Substitutions in a minibinder against an N-acetyltransferase

A tryptophan on one strand of this N-acetyltransferase offers a binder a broad aromatic surface, in a site that also includes hydrophobic side chains, charged loops and accessible backbone. All structures and binding outcomes described here were computed by a structure prediction model, and none was measured.

The target sequence was: MIRIKPGFEDPSTSGTQAEAPGSRQIAAVGPRVALAGFLARDLMQVHAYTSDPEVCRYSLWGPNTLAETESFIADAMIVRPGRMMTAVMMEEKVIGSAAIWRTDDTGLVGEMGYTLNQDYWGQGLATEVAGLLIQLGCEKLGLRRIEATCDPQNAASIRVLEKSGFVLIQRRPIANKSNSRRSESLVFALG

The starting 65-residue minibinder was: MTEIERKRQEAVIQARAYGKYGDELRALAQAFADAVDRGEPDAEAYRRFERASRPAYRIYFSSNA

Predicted starting complex, target first:
Amino acid sequence: MIRIKPGFEDPSTSGTQAEAPGSRQIAAVGPRVALAGFLARDLMQVHAYTSDPEVCRYSLWGPNTLAETESFIADAMIVRPGRMMTAVMMEEKVIGSAAIWRTDDTGLVGEMGYTLNQDYWGQGLATEVAGLLIQLGCEKLGLRRIEATCDPQNAASIRVLEKSGFVLIQRRPIANKSNSRRSESLVFALG
Amino acid sequence: MTEIERKRQEAVIQARAYGKYGDELRALAQAFADAVDRGEPDAEAYRRFERASRPAYRIYFSSNA
Repeated sequence: MIRIKPGFEDPSTSGTQAEAPGSRQIAAVGPRVALAGFLARDLMQVHAYTSDPEVCRYSLWGPNTLAETESFIADAMIVRPGRMMTAVMMEEKVIGSAAIWRTDDTGLVGEMGYTLNQDYWGQGLATEVAGLLIQLGCEKLGLRRIEATCDPQNAASIRVLEKSGFVLIQRRPIANKSNSRRSESLVFALG
Repeated sequence: MTEIERKRQEAVIQARAYGKYGDELRALAQAFADAVDRGEPDAEAYRRFERASRPAYRIYFSSNA
């Protein structure tokens, strides 16, 4: 029998020699936030920002239905070589999403991105998240060059990338404009 | 469940994550399944899918402060 793994089945074990189902894997720790694996129980905290039109204003996705957020978490929980998909944790609260992944055949070039809950904007947290992603890309994925994209109108994200040492290298047209809120992305690079 | 069956299911889950923006990823997942069904080596079929699907991460993870 073939089963699709649902994102919300609750494993019941405790005290196992392996990582217990539902426990959170920490990937990186900063002064105020940590990057860690998503869990199915994160649904409502993740949905708070993925359904927020202001958060999605400059995004190529959303706002999400609850089912779309559930699907996002289910995918994000899958471990794949060459990608790290993490929740941004402040204490025990999920306040955003952050990812870094390989983009080329050498394995030395990657891309990163992040989204924060609107309540946590304007506090320097995105710059801290960017720093943690750079660290993960270098230490876990072996990256020597990291790229990031953002909407040209997203001045806050442009400042975060510039403060993190990224340099604008390209404006990239959006290939399928009928599915997009914008006609291009800025491409930034570090390294 | 076999490793390749798991990877095929995971490709479907990934495509679903993108809602209406997942049409290209759904087509890639189907091509992966078809390659496996034709008897192509599992690792090669998966590697081709995985590399082609990477641009989709940008949809959710363009930087958004």

In the starting model, the binder's first helix lay along target Ser71, Ala74, Asp75 and Ile78, while its third helix reached target Trp61, Trp101 and several charged residues. A short tail followed, in which binder Phe61 sat among target Phe72, Met85, Ala99 and Trp101, and the backbone hydrogen-bonded to target Gly113, Tyr114, Thr149 and Ser157.

The first variant combined Phe49Asp and Phe61Leu and was predicted to impair binding severely. It could not be placed reliably on the target. Binder Phe49, in the third helix, had only grazed target Arg80, whereas Phe61 had filled a largely hydrophobic pocket. Leucine may have been too small for that pocket, though a new charge at position 49 could also have disturbed the binder.

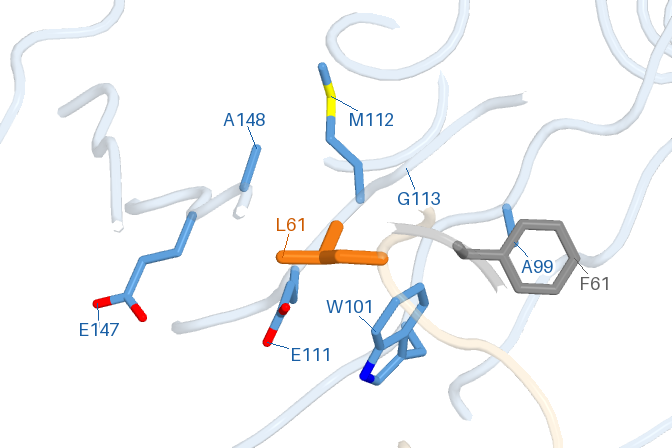
Phe61Leu is laid onto the earlier pose near target Ala99, Trp101 and Gly113, with the old side chain gray, the new one orange and target residues blue. Dashes in these pictures mark polar contacts in a single prediction; the text follows the consensus of the predictions, so the two can differ.

Arg16Lys with Ala17Leu, both in the first helix, gave a large predicted gain. Lysine, like arginine, only brushed target Ser71. Alanine had rested against that serine, and leucine extended the contact to target Phe72 and Asp75. Binder Gln14 and Tyr18 also gained hydrogen bonds to Asp75, and binder Glu10 formed a salt bridge with target Arg80. Better filling by leucine seems the likeliest cause, although the substitutions were not separated. Both were carried forward.

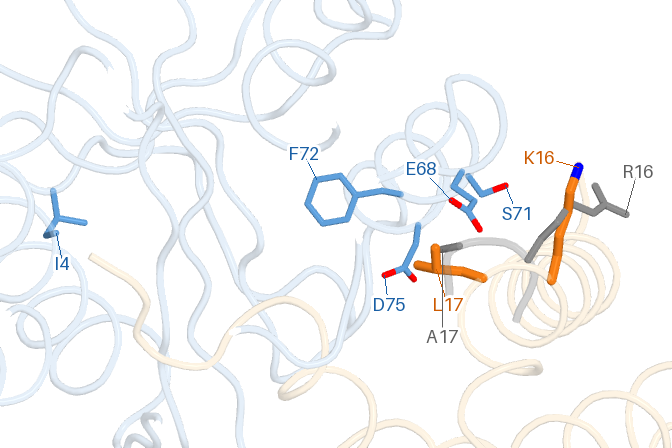
Ala17Leu and Arg16Lys are shown with target Glu68, Ser71, Phe72 and Asp75.

Arg6Tyr and Glu10Asp together were computed to be strongly unfavorable against the best design so far. Early in the first helix, Arg6 had made no lasting contact, while tyrosine met target Ile78 and Val79 and hydrogen-bonded to the latter's backbone. Aspartate kept the glutamate's contact with target Ile78 and salt bridge to Arg80, but sat close to target Asp75. Repulsion between these acids may have outweighed anything the tyrosine added.

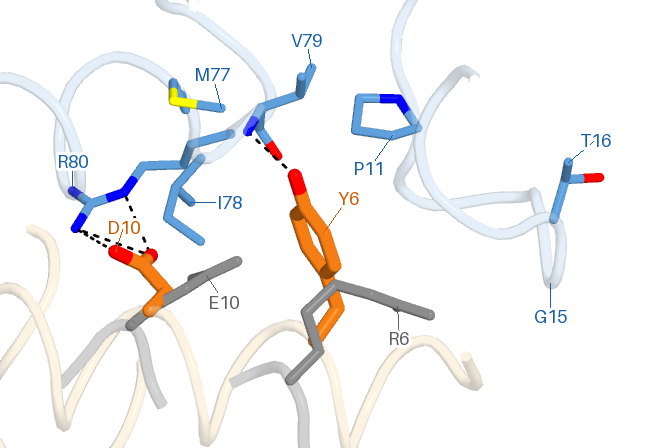
Glu10Asp and Arg6Tyr appear beside target Ile78, Val79 and Arg80.

The pair Ile13Arg and Ser53Tyr was predicted to destabilize the complex greatly, and no dependable arrangement emerged. Binder Ile13 had nestled against target Ala74, Asp75 and Ile78, and Ser53, in the third helix, had hydrogen-bonded to target Arg80. Both replacements were much larger, so either could have crowded the interface.

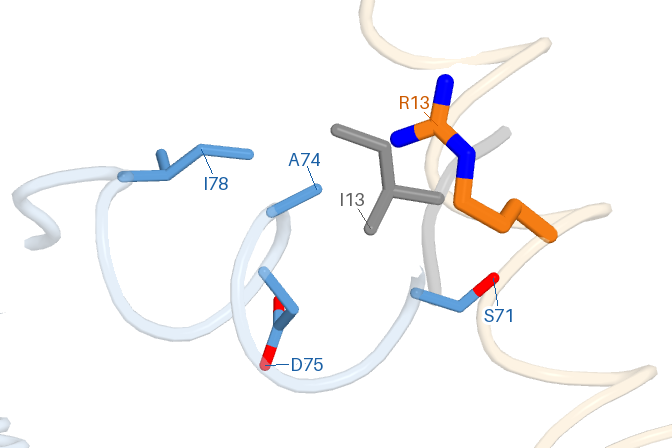
Ile13Arg is drawn with target Ser71, Ala74, Asp75 and Ile78.

Phe49Trp with Ser63Ile produced a large predicted loss. Tryptophan lay against target Arg80 as phenylalanine had. In the tail, isoleucine kept the serine's backbone bond to target Thr149 and its contacts with Tyr114 and Leu161, and also reached target Gly113 and Ala148. However, neighboring binder Asn64 lost its hydrogen bonds to target Asn154 and Ser157, suggesting that the branched side chain displaced the tail.

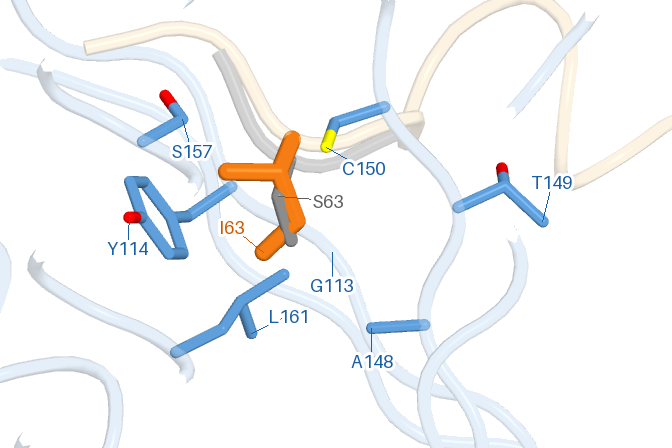
Ser63Ile is shown among target Tyr114, Ala148, Thr149, Ser157 and Leu161.

Glu10Gln alone was predicted to impair binding. Glutamine still touched target Ile78 and Arg80, but a neutral amide cannot form the glutamate's salt bridge. Binder Glu50 paired with Arg80 instead, and binder Tyr18 lost its hydrogen bond to target Asp75. Because the side chain hardly changed in size, the result points to a role for the negative charge.

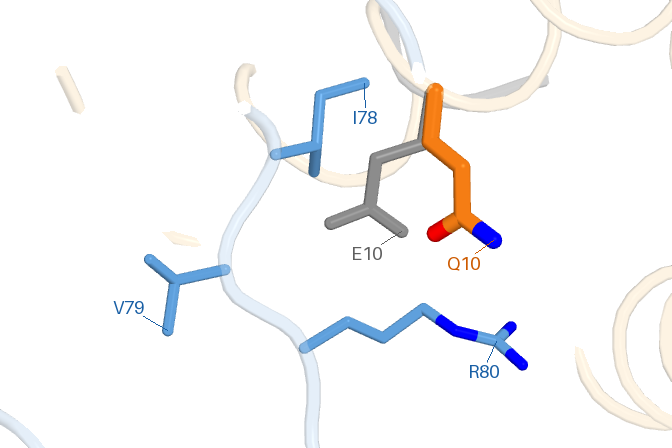
Glu10Gln is seen next to target Ile78, Val79 and Arg80.

A variant carrying Leu17Ala and Ser63Gly was predicted to be highly damaging. Alanine no longer reached target Phe72, and the first helix lost its hydrogen bonds to target Asp75 and its salt bridge to Arg80. Glycine retained the backbone bond to target Thr149 and added one to Asn154, but gave up contact with target Tyr114 and Leu161. Both substitutions removed packing, and glycine may also have loosened the tail.

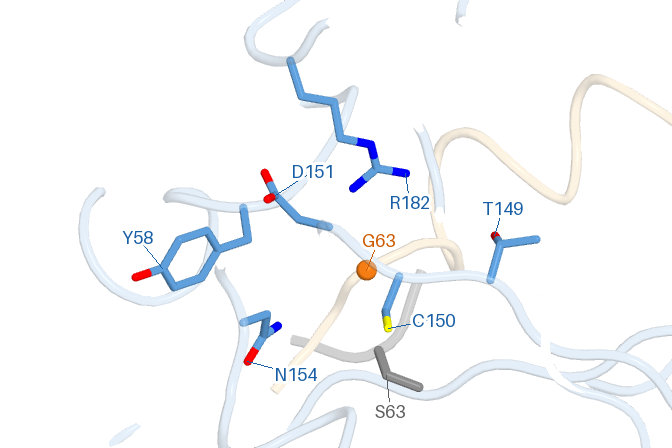
Ser63Gly is shown near target Thr149, Cys150 and Asn154, with the old binder laid onto the new pose.

For Glu10Leu with Tyr60Leu, the computed result was very unfavorable, and the binder's position became uncertain. Leucine could not reproduce the salt bridge from binder Glu10 to target Arg80. Nor could it supply the ring and hydroxyl of Tyr60, which at the end of the third helix had contacted target Trp61 and Phe72 and hydrogen-bonded to target Asn64. Either loss could have been responsible.

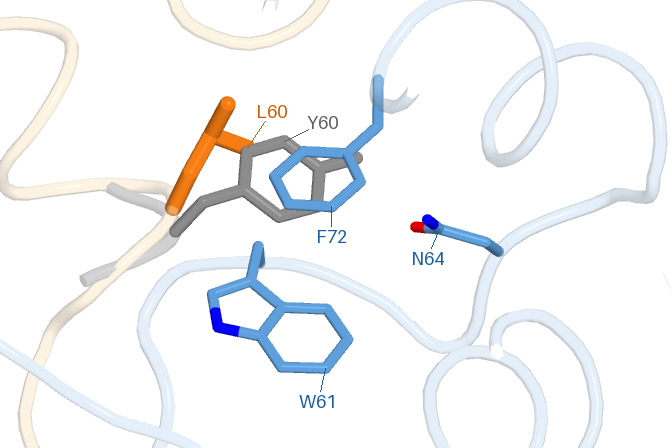
Tyr60Leu appears with target Trp61, Asn64 and Phe72.

Tyr60Val and Ala65Tyr were together predicted to destabilize the complex substantially. Valine stayed against target Trp61, with a backbone hydrogen bond to it, but lost target Phe72 and Asn64. At the binder's terminus, tyrosine lay against target Tyr114, where alanine had contacted Ala156 and Ser157. The tail also lost hydrogen bonds, including that from binder Phe61 to target Gly113, so both reduced aromatic packing and a shifted tail are plausible causes.

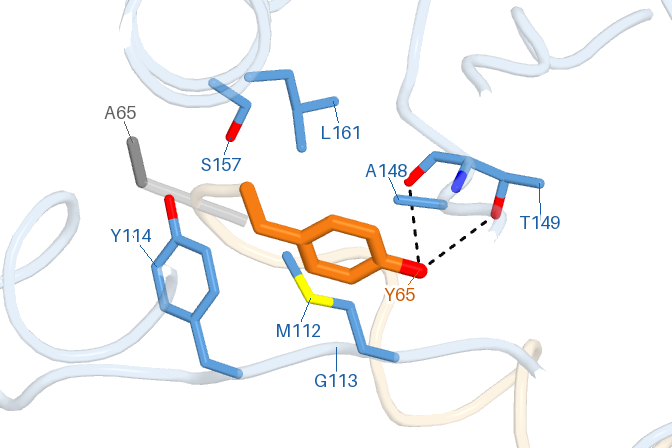
Ala65Tyr is drawn near target Tyr114, Ser157 and Leu161, with the old binder laid onto the new pose.

Tyr18Leu by itself brought a large predicted loss, leaving no trustworthy model of the complex. This first-helix tyrosine had both leaned on target Asp75 and hydrogen-bonded to it. Leucine offers a carboxylate no hydrogen bond donor, which may be part of the reason, although that contact alone hardly explains so large an effect.

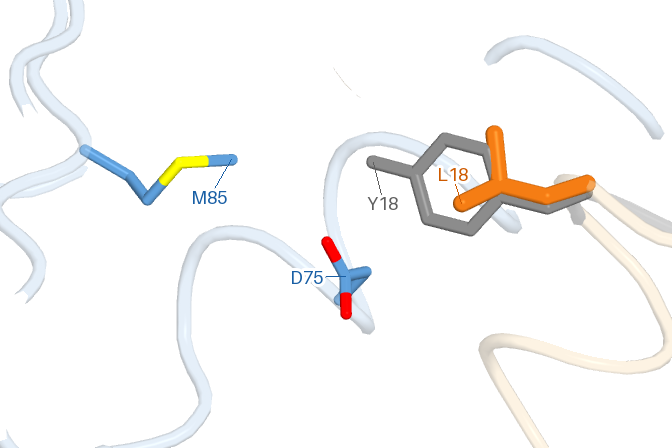
Tyr18Leu is shown with target Asp75 and Met85.

Ser63Ala was predicted to improve binding. Alanine preserved the contacts with target Tyr114 and Leu161 and the backbone bonds to Thr149 and Ser157. Binder Ser62 gained a backbone bond to target Tyr114, while binder Asn64 lost hydrogen bonds to target Ser59 and Asn154. The serine hydroxyl had no evident partner on the target, so a methyl group probably suited this partly hydrophobic spot better. That reading also fits the variants with bulky isoleucine and bare glycine. This became the best design so far.

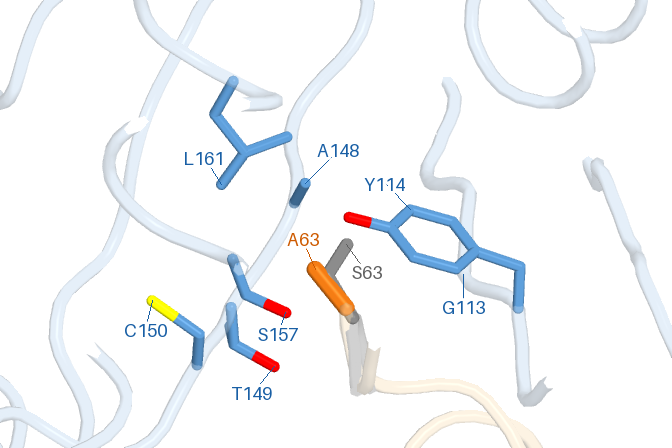
Ser63Ala is seen among target Tyr114, Thr149, Ser157 and Leu161.

Arg51Tyr, in the third helix, was predicted to be tolerated, with essentially no change. A salt bridge to target Asp105 gave way to contact with target Asp104. The two interactions may have been of similar value, or neither may have mattered much. Arginine was retained.

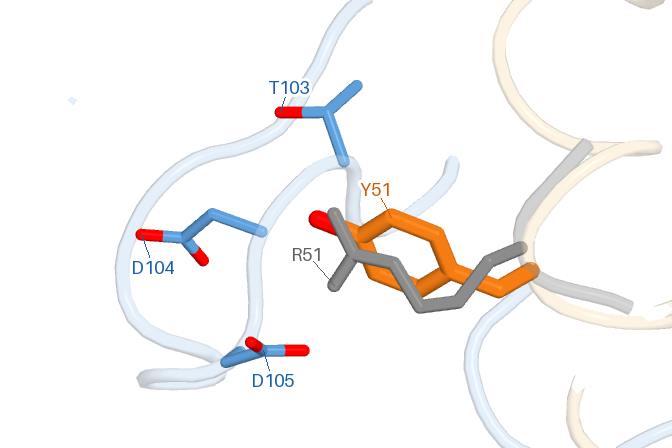
Arg51Tyr appears beside target Thr103, Asp104 and Asp105.

Lys16Ser was computed to be unfavorable. Both side chains made only glancing contact with target Ser71, so the contacts do not explain the result. Serine's weaker preference for helices is one possibility, and the loss of positive charge is another.

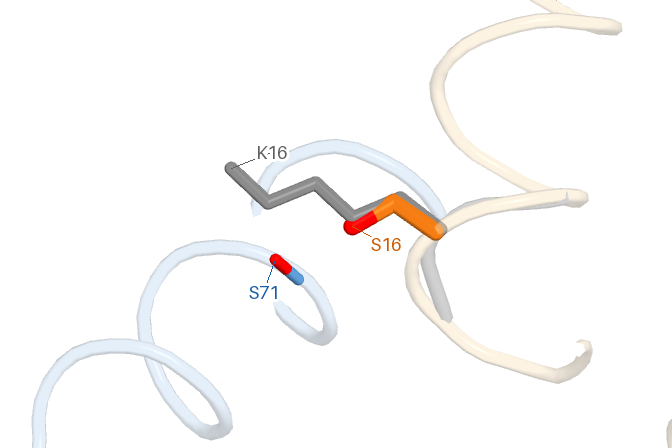
Lys16Ser is drawn with target Ser71.

Phe61Tyr and Ser62His, adjacent in the tail, were predicted to stabilize the complex. Tyrosine occupied the same pocket as phenylalanine, among target Phe72, Met85, Ala98, Ala99, Trp101 and Gly113, though without the contact to Ser97. Histidine kept the backbone bond to target Tyr114 and added both packing and a hydrogen bond with target Ser59. Binder Asn64 also gained a hydrogen bond to target Thr115. The added polar contacts may have helped, but neither substitution can be credited alone. Both entered the best design so far.

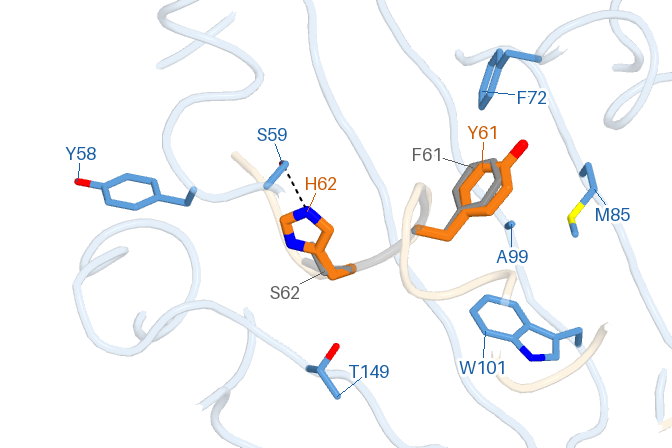
Phe61Tyr and Ser62His are shown with target Ser59, Phe72, Met85, Ala99 and Trp101.

Combining Tyr60Gln with Ala63Ser was predicted to be very damaging. Glutamine still touched target Trp61 and Phe72, but lacked the aromatic ring and the hydrogen bond to target Asn64. Serine lost the alanine's contact with target Leu161 and backbone bond to Ser157, and binder His62 lost its hydrogen bond to target Ser59. Serine had already compared poorly with alanine, and removing the ring probably added to the cost.

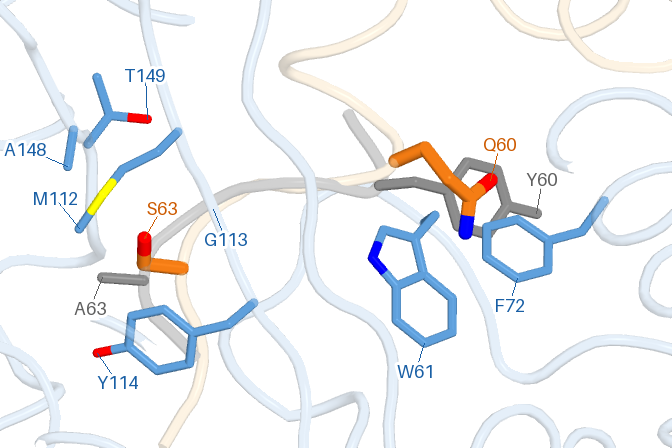
Ala63Ser and Tyr60Gln appear with target Trp61, Phe72, Tyr114 and Thr149.

Leu17Ala with Tyr21His gave a predicted loss. Histidine maintained the tyrosine's contact with target Trp61, whereas alanine again fell short of target Phe72, and binder Gln14 lost its hydrogen bond to target Asp75. This is consistent with leucine helping to seat the first helix, although the smaller ring at position 21 may have contributed.

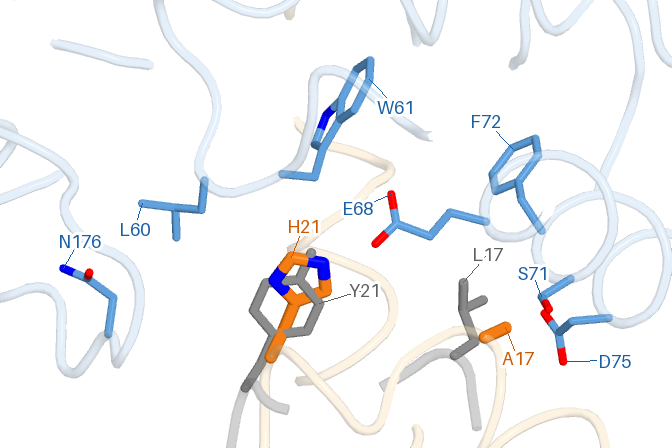
Leu17Ala and Tyr21His are drawn near target Trp61, Ser71, Phe72 and Asp75.

Glu10Gln and Tyr18Leu in combination were predicted to impair binding greatly, and the binder had no well-defined placement. Glu10 had been paired with target Arg80, while binder Tyr18 by now only skimmed target Asp75. Each substitution had been computed to be unfavorable alone. The tyrosine's faint contact suggests that it might also serve the binder's own fold.

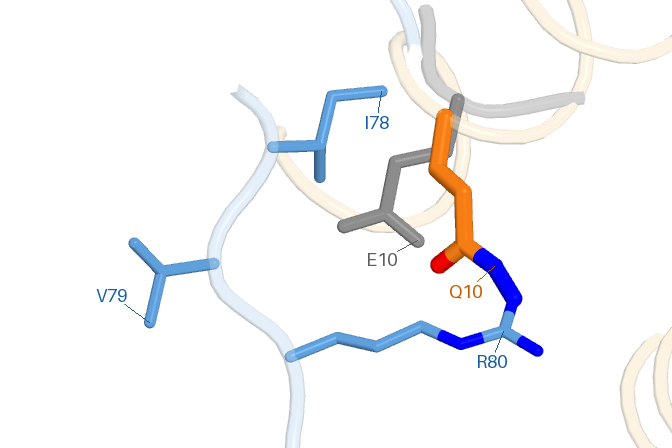
Glu10Gln is shown alongside target Ile78, Val79 and Arg80.

Leu17Ala with Tyr60Gln was computed to be strongly unfavorable. Alanine kept only target Asp75, losing Ser71 and Phe72. Glutamine touched target Phe72 and made a backbone hydrogen bond to target Trp61, but lost the packing against that tryptophan and the bond to target Asn64. The salt bridge from binder Glu10 to target Arg80 also disappeared. Shrinking side chains on both helices around Phe72 probably loosened this whole region.

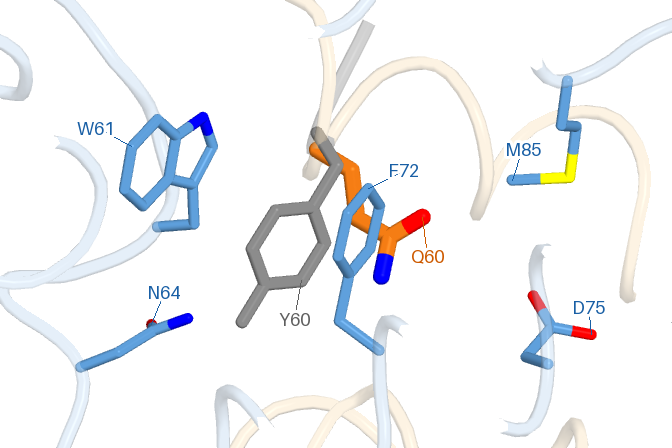
Tyr60Gln is seen with target Trp61, Asn64 and Phe72.

The best design overall carried Arg16Lys, Ala17Leu, Phe61Tyr, Ser62His and Ser63Ala. It showed a large predicted gain over the start, and its interface was modelled with confidence.

Its sequence was: MTEIERKRQEAVIQAKLYGKYGDELRALAQAFADAVDRGEPDAEAYRRFERASRPAYRIYYHANA

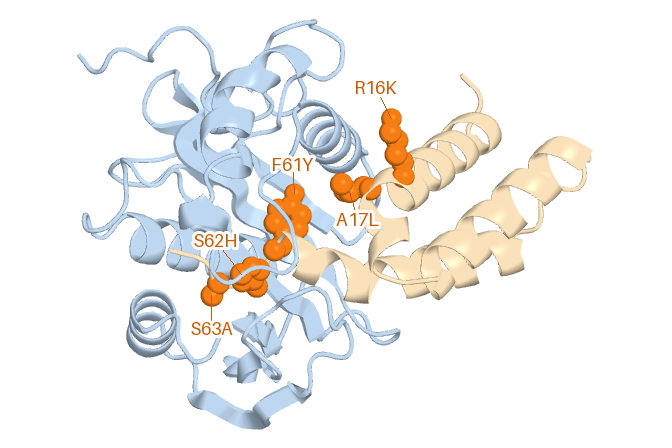
The whole final complex is shown with the target pale blue, the binder pale orange and the side chains that differ from the start as orange spheres.

Along the binder's first helix, the predictions favor hydrophobic side chains supported by polar contacts. These are Ile13 against target Ala74 and Ile78, Leu17 reaching target Phe72, and a full-length glutamate at position 10 for target Arg80. Tyrosine is preferred to leucine at position 18, and lysine to serine at position 16, for reasons the contacts only partly reveal.

At the binder's other end, they favor tyrosine at position 60 against target Trp61 and Phe72, and an aromatic ring at position 61 in the pocket beside target Trp101. Tyrosine served best there, in company with His62 bonding to target Ser59. Alanine suits position 63, where the tail's backbone meets target Thr149 and Ser157, while position 51 accepts either arginine or tyrosine. With the caution that many substitutions came in pairs, the predictions argue against shortening or neutralizing binder Glu10, shrinking positions 17, 18, 60 or 61, and adding bulk at positions 13, 53, 63 or 65.